# Fitting a nanobody to a KTSC domain protein

The starting design was a 121-residue nanobody with no well-defined place to sit on its target, a KTSC domain-containing protein from an unclassified Lysobacter. All structures and binding effects described here came from prediction, not from laboratory tests.

The target sequence, possibly a single domain of the protein: MDLDYREVGTDKSWRLDVHYNGVAIGTIRKSADGLRHEYYHGVGNDFAYAYSKTDLDDLKSLLAVRLARTALITSGLMI

The starting nanobody: EVQLVESGGGLVQPGRSLTLSCAASGFTVSDNSMTWYRQAPGKQRELVAFIDSESTRYADSVKGRFTISRDNAKNSIYLQMNSLRPEDTALYYCAAIIYTASGGGLREMYWGQGTQVTVSS

In silico complex, binder last:
């Protein structure tokens, strides 16, 4: 299992493109108030986040746990 | 036990319509956020539509053609797909975001098995 985070943009356009085994699965963006990091699952999703944390490293750890759990349950790329 | 079961997929000609259904059990649909996703072969999973207690939202690629709705009595959501195009061909998934134990924004995503939609001449 291999998560890769690719930083794109700065300030208001900042995001992390999240890849799982080389395949883009979603993005991490900052909340409107700048205080939290939000994970948006799926391509083209800029409106419905699935997970949020104040600390970016906590959000990365959460994604790793969720992917391990979900990958065992289904054959699809789910989180 | 949370379960989501999609149905209503099939083969249709371009320009036609199709309605997908998602029957939920183990939680109340009206109390939670519900989504439709799709994934075409060789492509990444894409969010299509979202519904919660207050609003609906759509991906730009389907806005004006697709409508998400909810039937609380049947504990189900639907995706009405009009003016279907070959690029709408995908495996469609119902998903739920359910808050666990009021844990400060902690959520769990649950997925159905998917229903195939094929738009082809």
């Amino acid at each position: 299992m291999d998560l890769d985070y690719r930083e794109v943009g700065t300030d208001k356009s900042w995001r992390l493109d999240v890849h799982y085994n080389g395949v883009a699965i979603g993005t991490i963006r900052k909340s409107a108030d700048g205080l939290r990091h939000e994970y948006y699952h799926g391509v083209g999703n800029d409106f419905a986040y699935a997970y949020s944390k104040t600390d970016l490293d906590d959000l990365k750890s959460l994604l790793a746990v969720r992917l391990a759990r979900t990958a065992l349950i289904t054959s699809g790329l789910m989180i | 036990e949370v379960q989501l079961v999609e149905s209503g997929g099939g083969l249709v000609q371009p320009g036609r319509s199709l309605t997908l259904s998602c029957a939920a059990s183990g939680f109340t649909v009206s109390d939670n956020s519900m989504t439709w996703y799709r994934q075409a072969p060789g492509k990444q999973r894409e969010l299509v539509a979202f519904i919660d207690s207050e609003s609906t939202r759509y991906a730009d690629s389907v806005k004006g053609r697709f409508t998400i709705s909810r039937d609380n009595a049947k504990n189900s959501i639907y995706l009405q797909m009009n003016s279907l195009r070959p690029e709408d061909t995908a495996l469609y998934y119902c998903a739920a975001i359910i808050y666990t134990a009021s844990g400060g924004g902690l959520r769990e995503m649950y997925w159905g098995q998917g229903t195939q939609v094929t738009v082809s001449s």

Residues are numbered sequentially along each chain, without an antibody numbering scheme. Each round made one swap in the incumbent, the best design up to that point, and was judged against it.

## The CDR3 loop

Round 1 tried Glu108Gln in the nanobody's CDR3, and it was predicted to be very helpful. The binder settled into a defined pose, with Gln108 resting against Arg66 on a target helix. Glutamine keeps the shape of glutamate but drops its negative charge, which suggested that a neutral side chain suited this spot. This design became the incumbent.

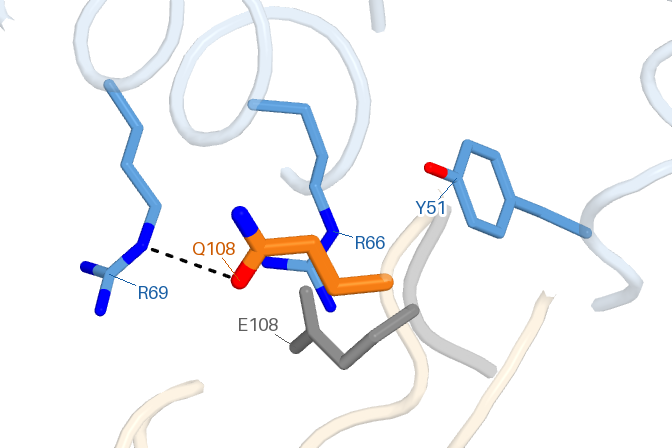
Glu108Gln, with the old side chain in gray, the new one in orange, and target Tyr51, Arg66 and Arg69 in blue. Here and below, any dashes link polar atoms that lie close in one sampled model; some don't hold up in repeat predictions, and the text doesn't count them.

In round 2, Leu106Ile was predicted to be very harmful. Leucine had only grazed the target's Leu62 and Arg66, yet with isoleucine the nanobody could no longer be placed reliably. Such light contacts hardly explained the loss, although isoleucine branches closer to the backbone and may have strained the loop.

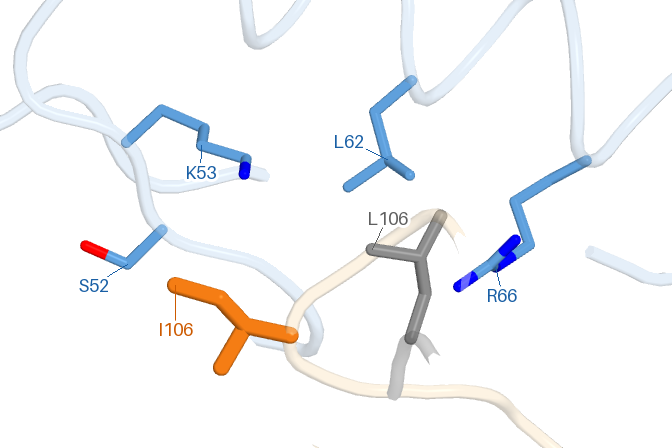
Leu106Ile laid onto the earlier design's pose, with target Ser52, Lys53, Leu62 and Arg66.

Round 3 made Leu106Asp, a swap predicted to be helpful. In place of leucine's glancing contacts, aspartate formed a salt bridge with Lys53 on a target strand. A charge pair probably made better use of the position than a hydrophobic group with little to rest on. Asp106 joined Gln108 in the incumbent.

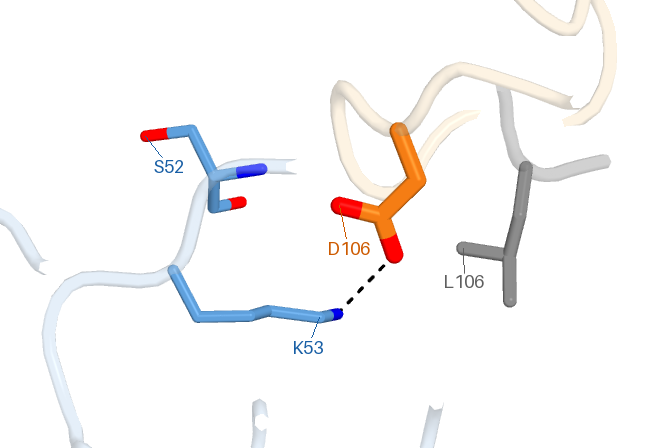
Leu106Asp with target Ser52 and Lys53, the old binder laid onto the new pose.

The prediction for Met109Ile, in round 4, was that it would be very harmful. Methionine had nestled against the target's His41, Ala50 and Tyr51, while its backbone hydrogen-bonded to Tyr51. Isoleucine kept only the Ala50 contact. Elsewhere, the binder's Arg57 lost its hydrogen bond to the backbone of target Phe47, its Ala59 came away from that residue, and its Arg107 lost a backbone hydrogen bond to target Arg66. The shorter, branched side chain seemed to unsettle the wider interface, and Met109 stayed.

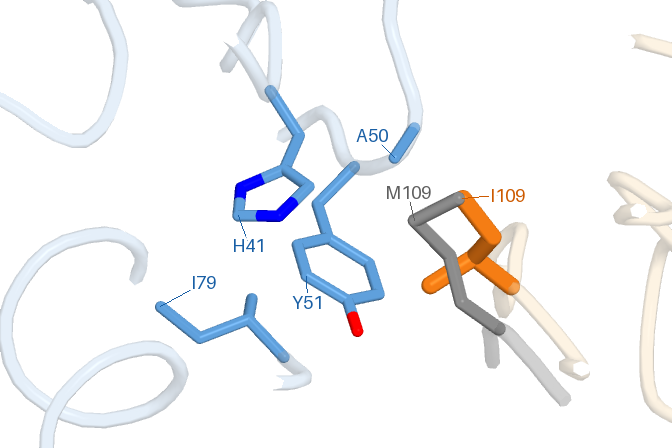
Met109Ile with target His41, Ala50, Tyr51 and Ile79.

## Opposite the target's Ala48 and Ala50

Round 5 brought Ile97Gly, at the start of CDR3, and was predicted to be highly harmful. Isoleucine had leaned on target Ala50, and with glycine no dependable pose emerged. Removing the side chain probably left a gap and may also have loosened the base of the loop.

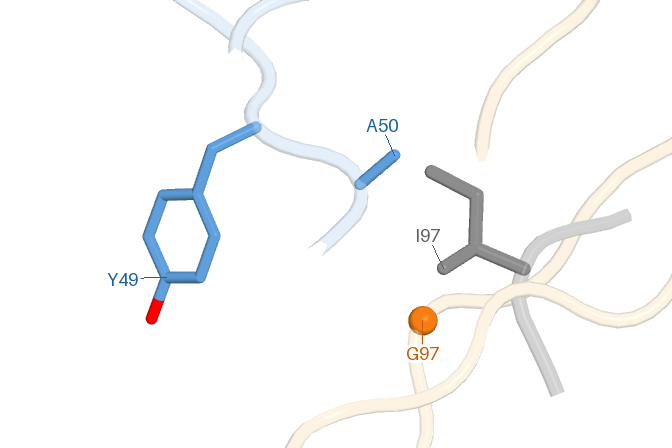
Ile97Gly with target Tyr49 and Ala50.

Phe50Val, the CDR2 swap of round 6, was predicted to be very harmful as well. The phenylalanine ring had lain against target Ala48, whereas the valine variant's placement was uncertain. Alanine offers only a methyl group, so the binder may have needed a large side chain to reach it.

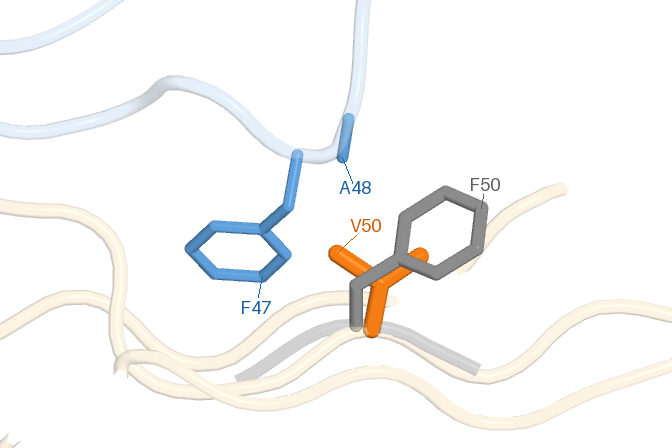
Phe50Val with target Phe47 and Ala48.

Round 7 tested Ile97Met, which was predicted to be severely harmful. Although methionine is also hydrophobic, the defined pose disappeared, and with it any clear contact with target Ala50. Taken with the glycine result, this suggested that the site depended on isoleucine's compact, branched shape. The round 3 design remained the incumbent.

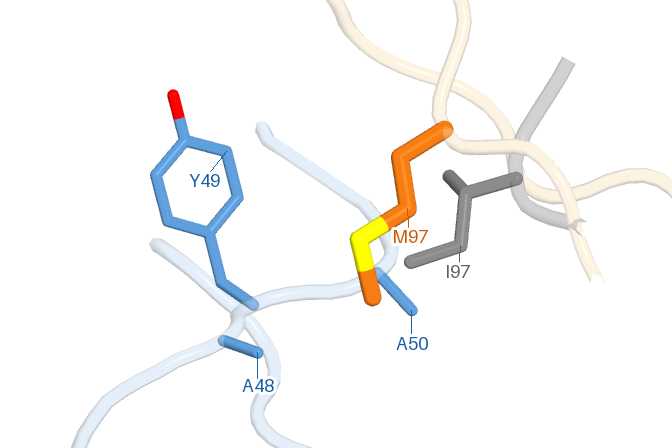
Ile97Met with target Ala48, Tyr49 and Ala50.

## Loop positions outside the contact surface

In round 8, the CDR3 swap Gly104Arg was predicted to be harmless, with no real gain either. Neither residue kept up a contact with the target, which may be why so large a change in size and charge mattered so little. Glycine was retained.

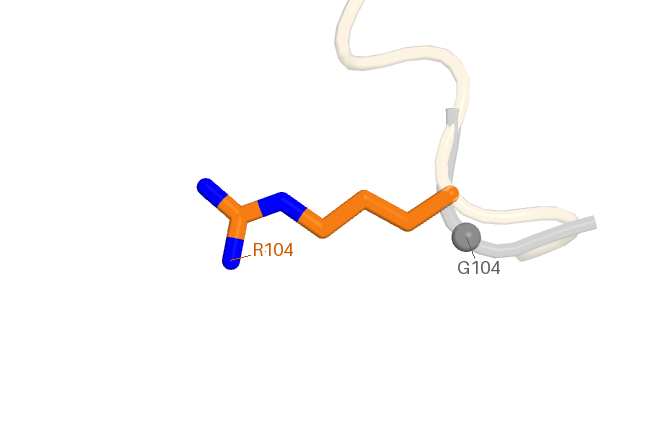
Gly104Arg, with no target residue near enough to draw.

Round 9 moved to CDR1 with Ser33Asp, and this was predicted to be helpful. Neither serine nor aspartate touched the target consistently, so the contacts did not explain the gain. An effect on loop shape or longer-range electrostatics was possible. The incumbent now carried Asp33, Asp106 and Gln108.

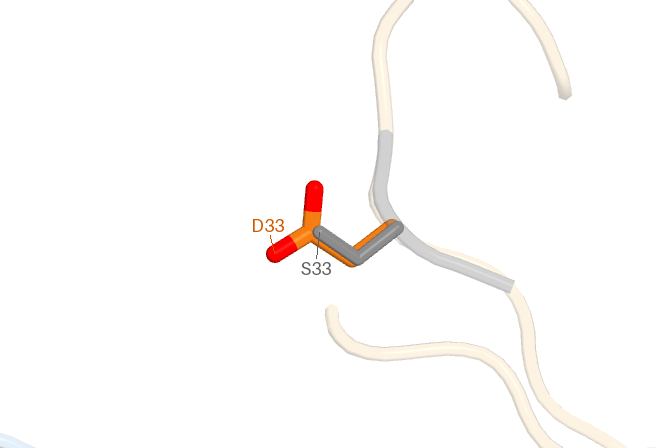
Ser33Asp, with no target residue close enough to show.

## CDR3 and the face around target Tyr51

Round 10 restored a starting residue with Gln108Glu, a reversal predicted to be very harmful. Where glutamine had simply rested against target Arg66, glutamate made a salt bridge with it and pressed against target Tyr51. Other contacts appeared too: binder Phe50 met target Phe47, binder Arg107 met target Tyr49, and the backbone of binder Gly104 hydrogen-bonded to target Arg36.

In exchange, the binder's Arg57 and Arg107 lost their hydrogen bonds to the target backbone at Phe47 and Ala50, respectively, and binder Ala59 parted from Phe47. The charge apparently drew the interface into a less favorable arrangement, a reminder that a new salt bridge has to be weighed against what shifts around it. Gln108 stayed.

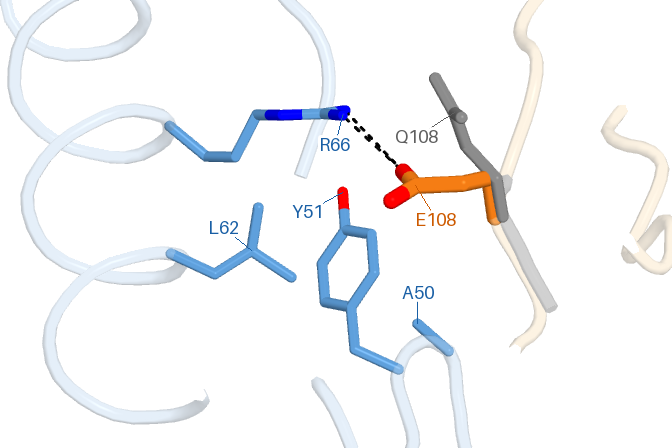
Gln108Glu with target Ala50, Tyr51, Leu62 and Arg66, the old binder laid onto the new pose.

Asp106Gln followed in round 11 and was predicted to be highly harmful. Neutral glutamine could not reproduce the salt bridge to target Lys53, and the nanobody lost its settled position. Charge was probably only part of the reason, since leucine had earlier supported a pose without that bridge.

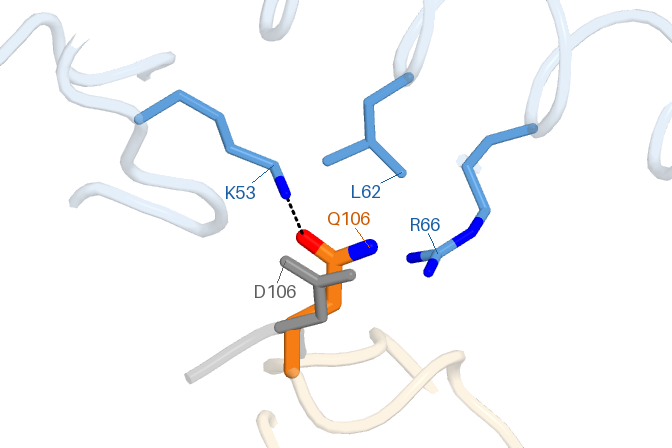
Asp106Gln with target Lys53, Leu62 and Arg66.

Round 12 repeated Gly104Arg, now with Asp33 present, and again it was predicted to be harmless. The position made no lasting target contact with either residue. With nothing gained, the incumbent stood.

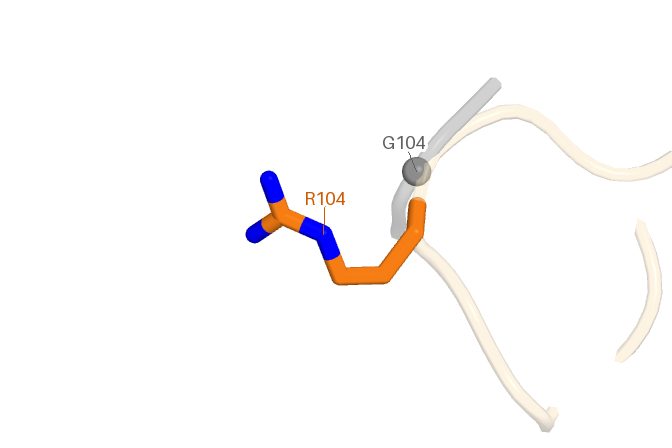
Gly104Arg, without any target residue in drawing range.

Met109Ile returned in round 13, also alongside Asp33, and was predicted to be very harmful. This time isoleucine touched the target's His41, Ala50 and Ile79, and binder Phe50 gained a contact with target Phe47. However, both the packing against target Tyr51 and the backbone hydrogen bond to it were gone. That loss was shared with round 4, pointing to Tyr51 as a likely key partner of methionine.

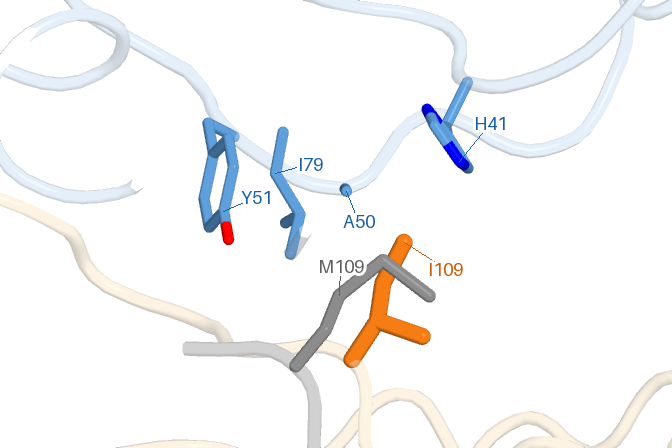
Met109Ile among target His41, Ala50, Tyr51 and Ile79.

## CDR2 beside target Phe47

For round 14 the swap was Tyr58Trp, predicted to be harmful. Tyrosine had only brushed target Phe47, and the larger tryptophan did no more. The extra bulk bought no new packing, though the contacts gave no clear reason for the decline. Tyr58 was kept.

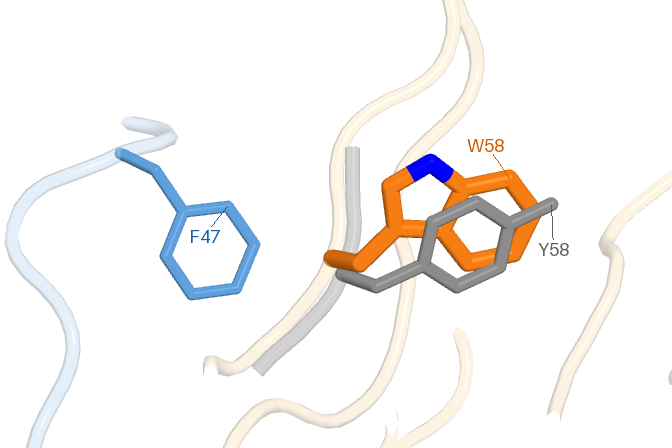
Tyr58Trp with target Phe47.

## The target's His41, Ala50 and Tyr51 patch

Round 15 tried Met109Gln, and it was predicted to be severely harmful. Methionine's fit against target His41, Ala50 and Tyr51 gave way to a complex with no clear arrangement. Glutamine has a similar reach but ends in a polar amide, so length alone did not seem to satisfy this patch.

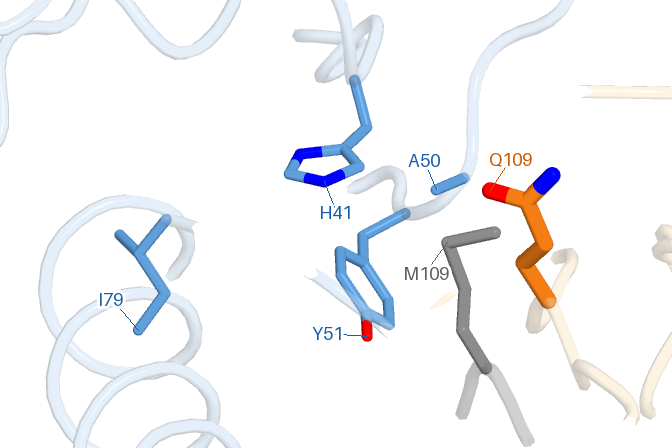
Met109Gln with target His41, Ala50, Tyr51 and Ile79.

In round 16, Met109Asp was predicted to be very harmful, and it too left the pose unresolved. Aspartate is short and charged, and pulling it out of water to lie against rings and a methyl group would probably be costly. Met109 remained.

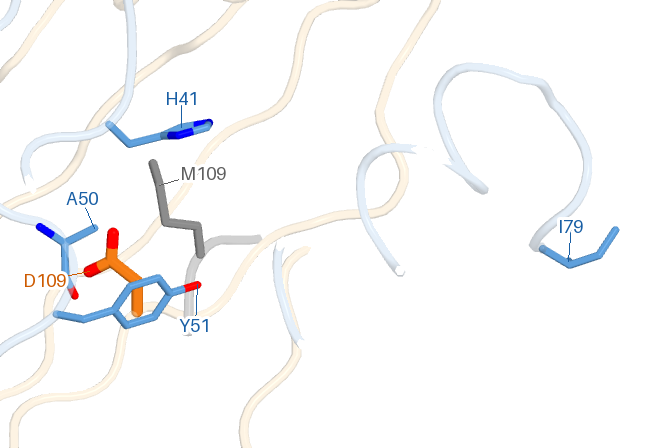
Met109Asp with target His41, Ala50, Tyr51 and Ile79.

## The whole interface

The best design overall was the incumbent from round 9, combining Ser33Asp, Leu106Asp and Glu108Gln. Together these swaps were predicted to be very helpful relative to the start, and the interface was modelled with confidence.

The final sequence: EVQLVESGGGLVQPGRSLTLSCAASGFTVSDNDMTWYRQAPGKQRELVAFIDSESTRYADSVKGRFTISRDNAKNSIYLQMNSLRPEDTALYYCAAIIYTASGGGDRQMYWGQGTQVTVSS

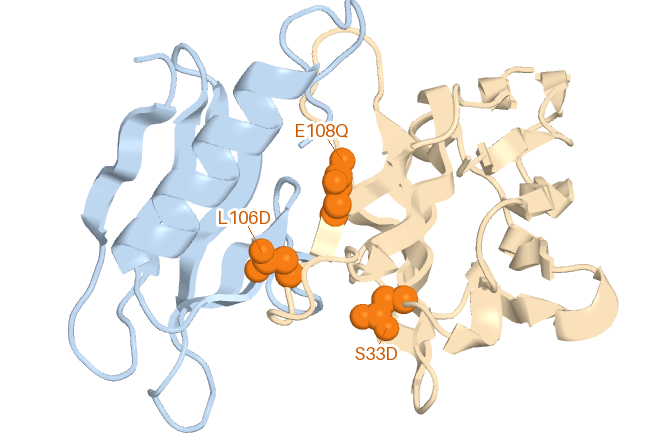
The final complex, with the target in pale blue, the binder in pale orange, and side chains that differ from the start as orange spheres.

Much of the modelled contact came from nanobody framework residues, which no round tested. The binder's Tyr37 and Trp111 lay against target His41, with Tyr37 also hydrogen-bonding to its backbone. Binder Arg45, Tyr93 and Trp111 gathered around target Met78, and Arg45 made a backbone-to-backbone hydrogen bond with target Val43. Binder Gln44 met target Val23 and Val43, while binder Leu47 met target Asn45 and Phe47.

In the binder's loops, the predictions favored a long, flexible, nonpolar methionine at 109 against the target's His41, Ala50 and Tyr51, a branched isoleucine at 97 against target Ala50, and a large aromatic ring at 50 against target Ala48. They preferred neutral glutamine at 108 beside target Arg66, aspartate at 106 to pair with target Lys53, and aspartate at 33 for reasons the contacts did not reveal. The favored pose also had binder Arg57 and Arg107 hydrogen-bonded to the target's backbone.

Binder position 104 tolerated arginine without benefiting from it. The changes to avoid, according to the predictions, were isoleucine or polar residues at 109, glycine or methionine at 97, a small valine at 50, isoleucine or glutamine at 106, tryptophan at 58, and glutamate at 108, even with a target arginine there to pair with it.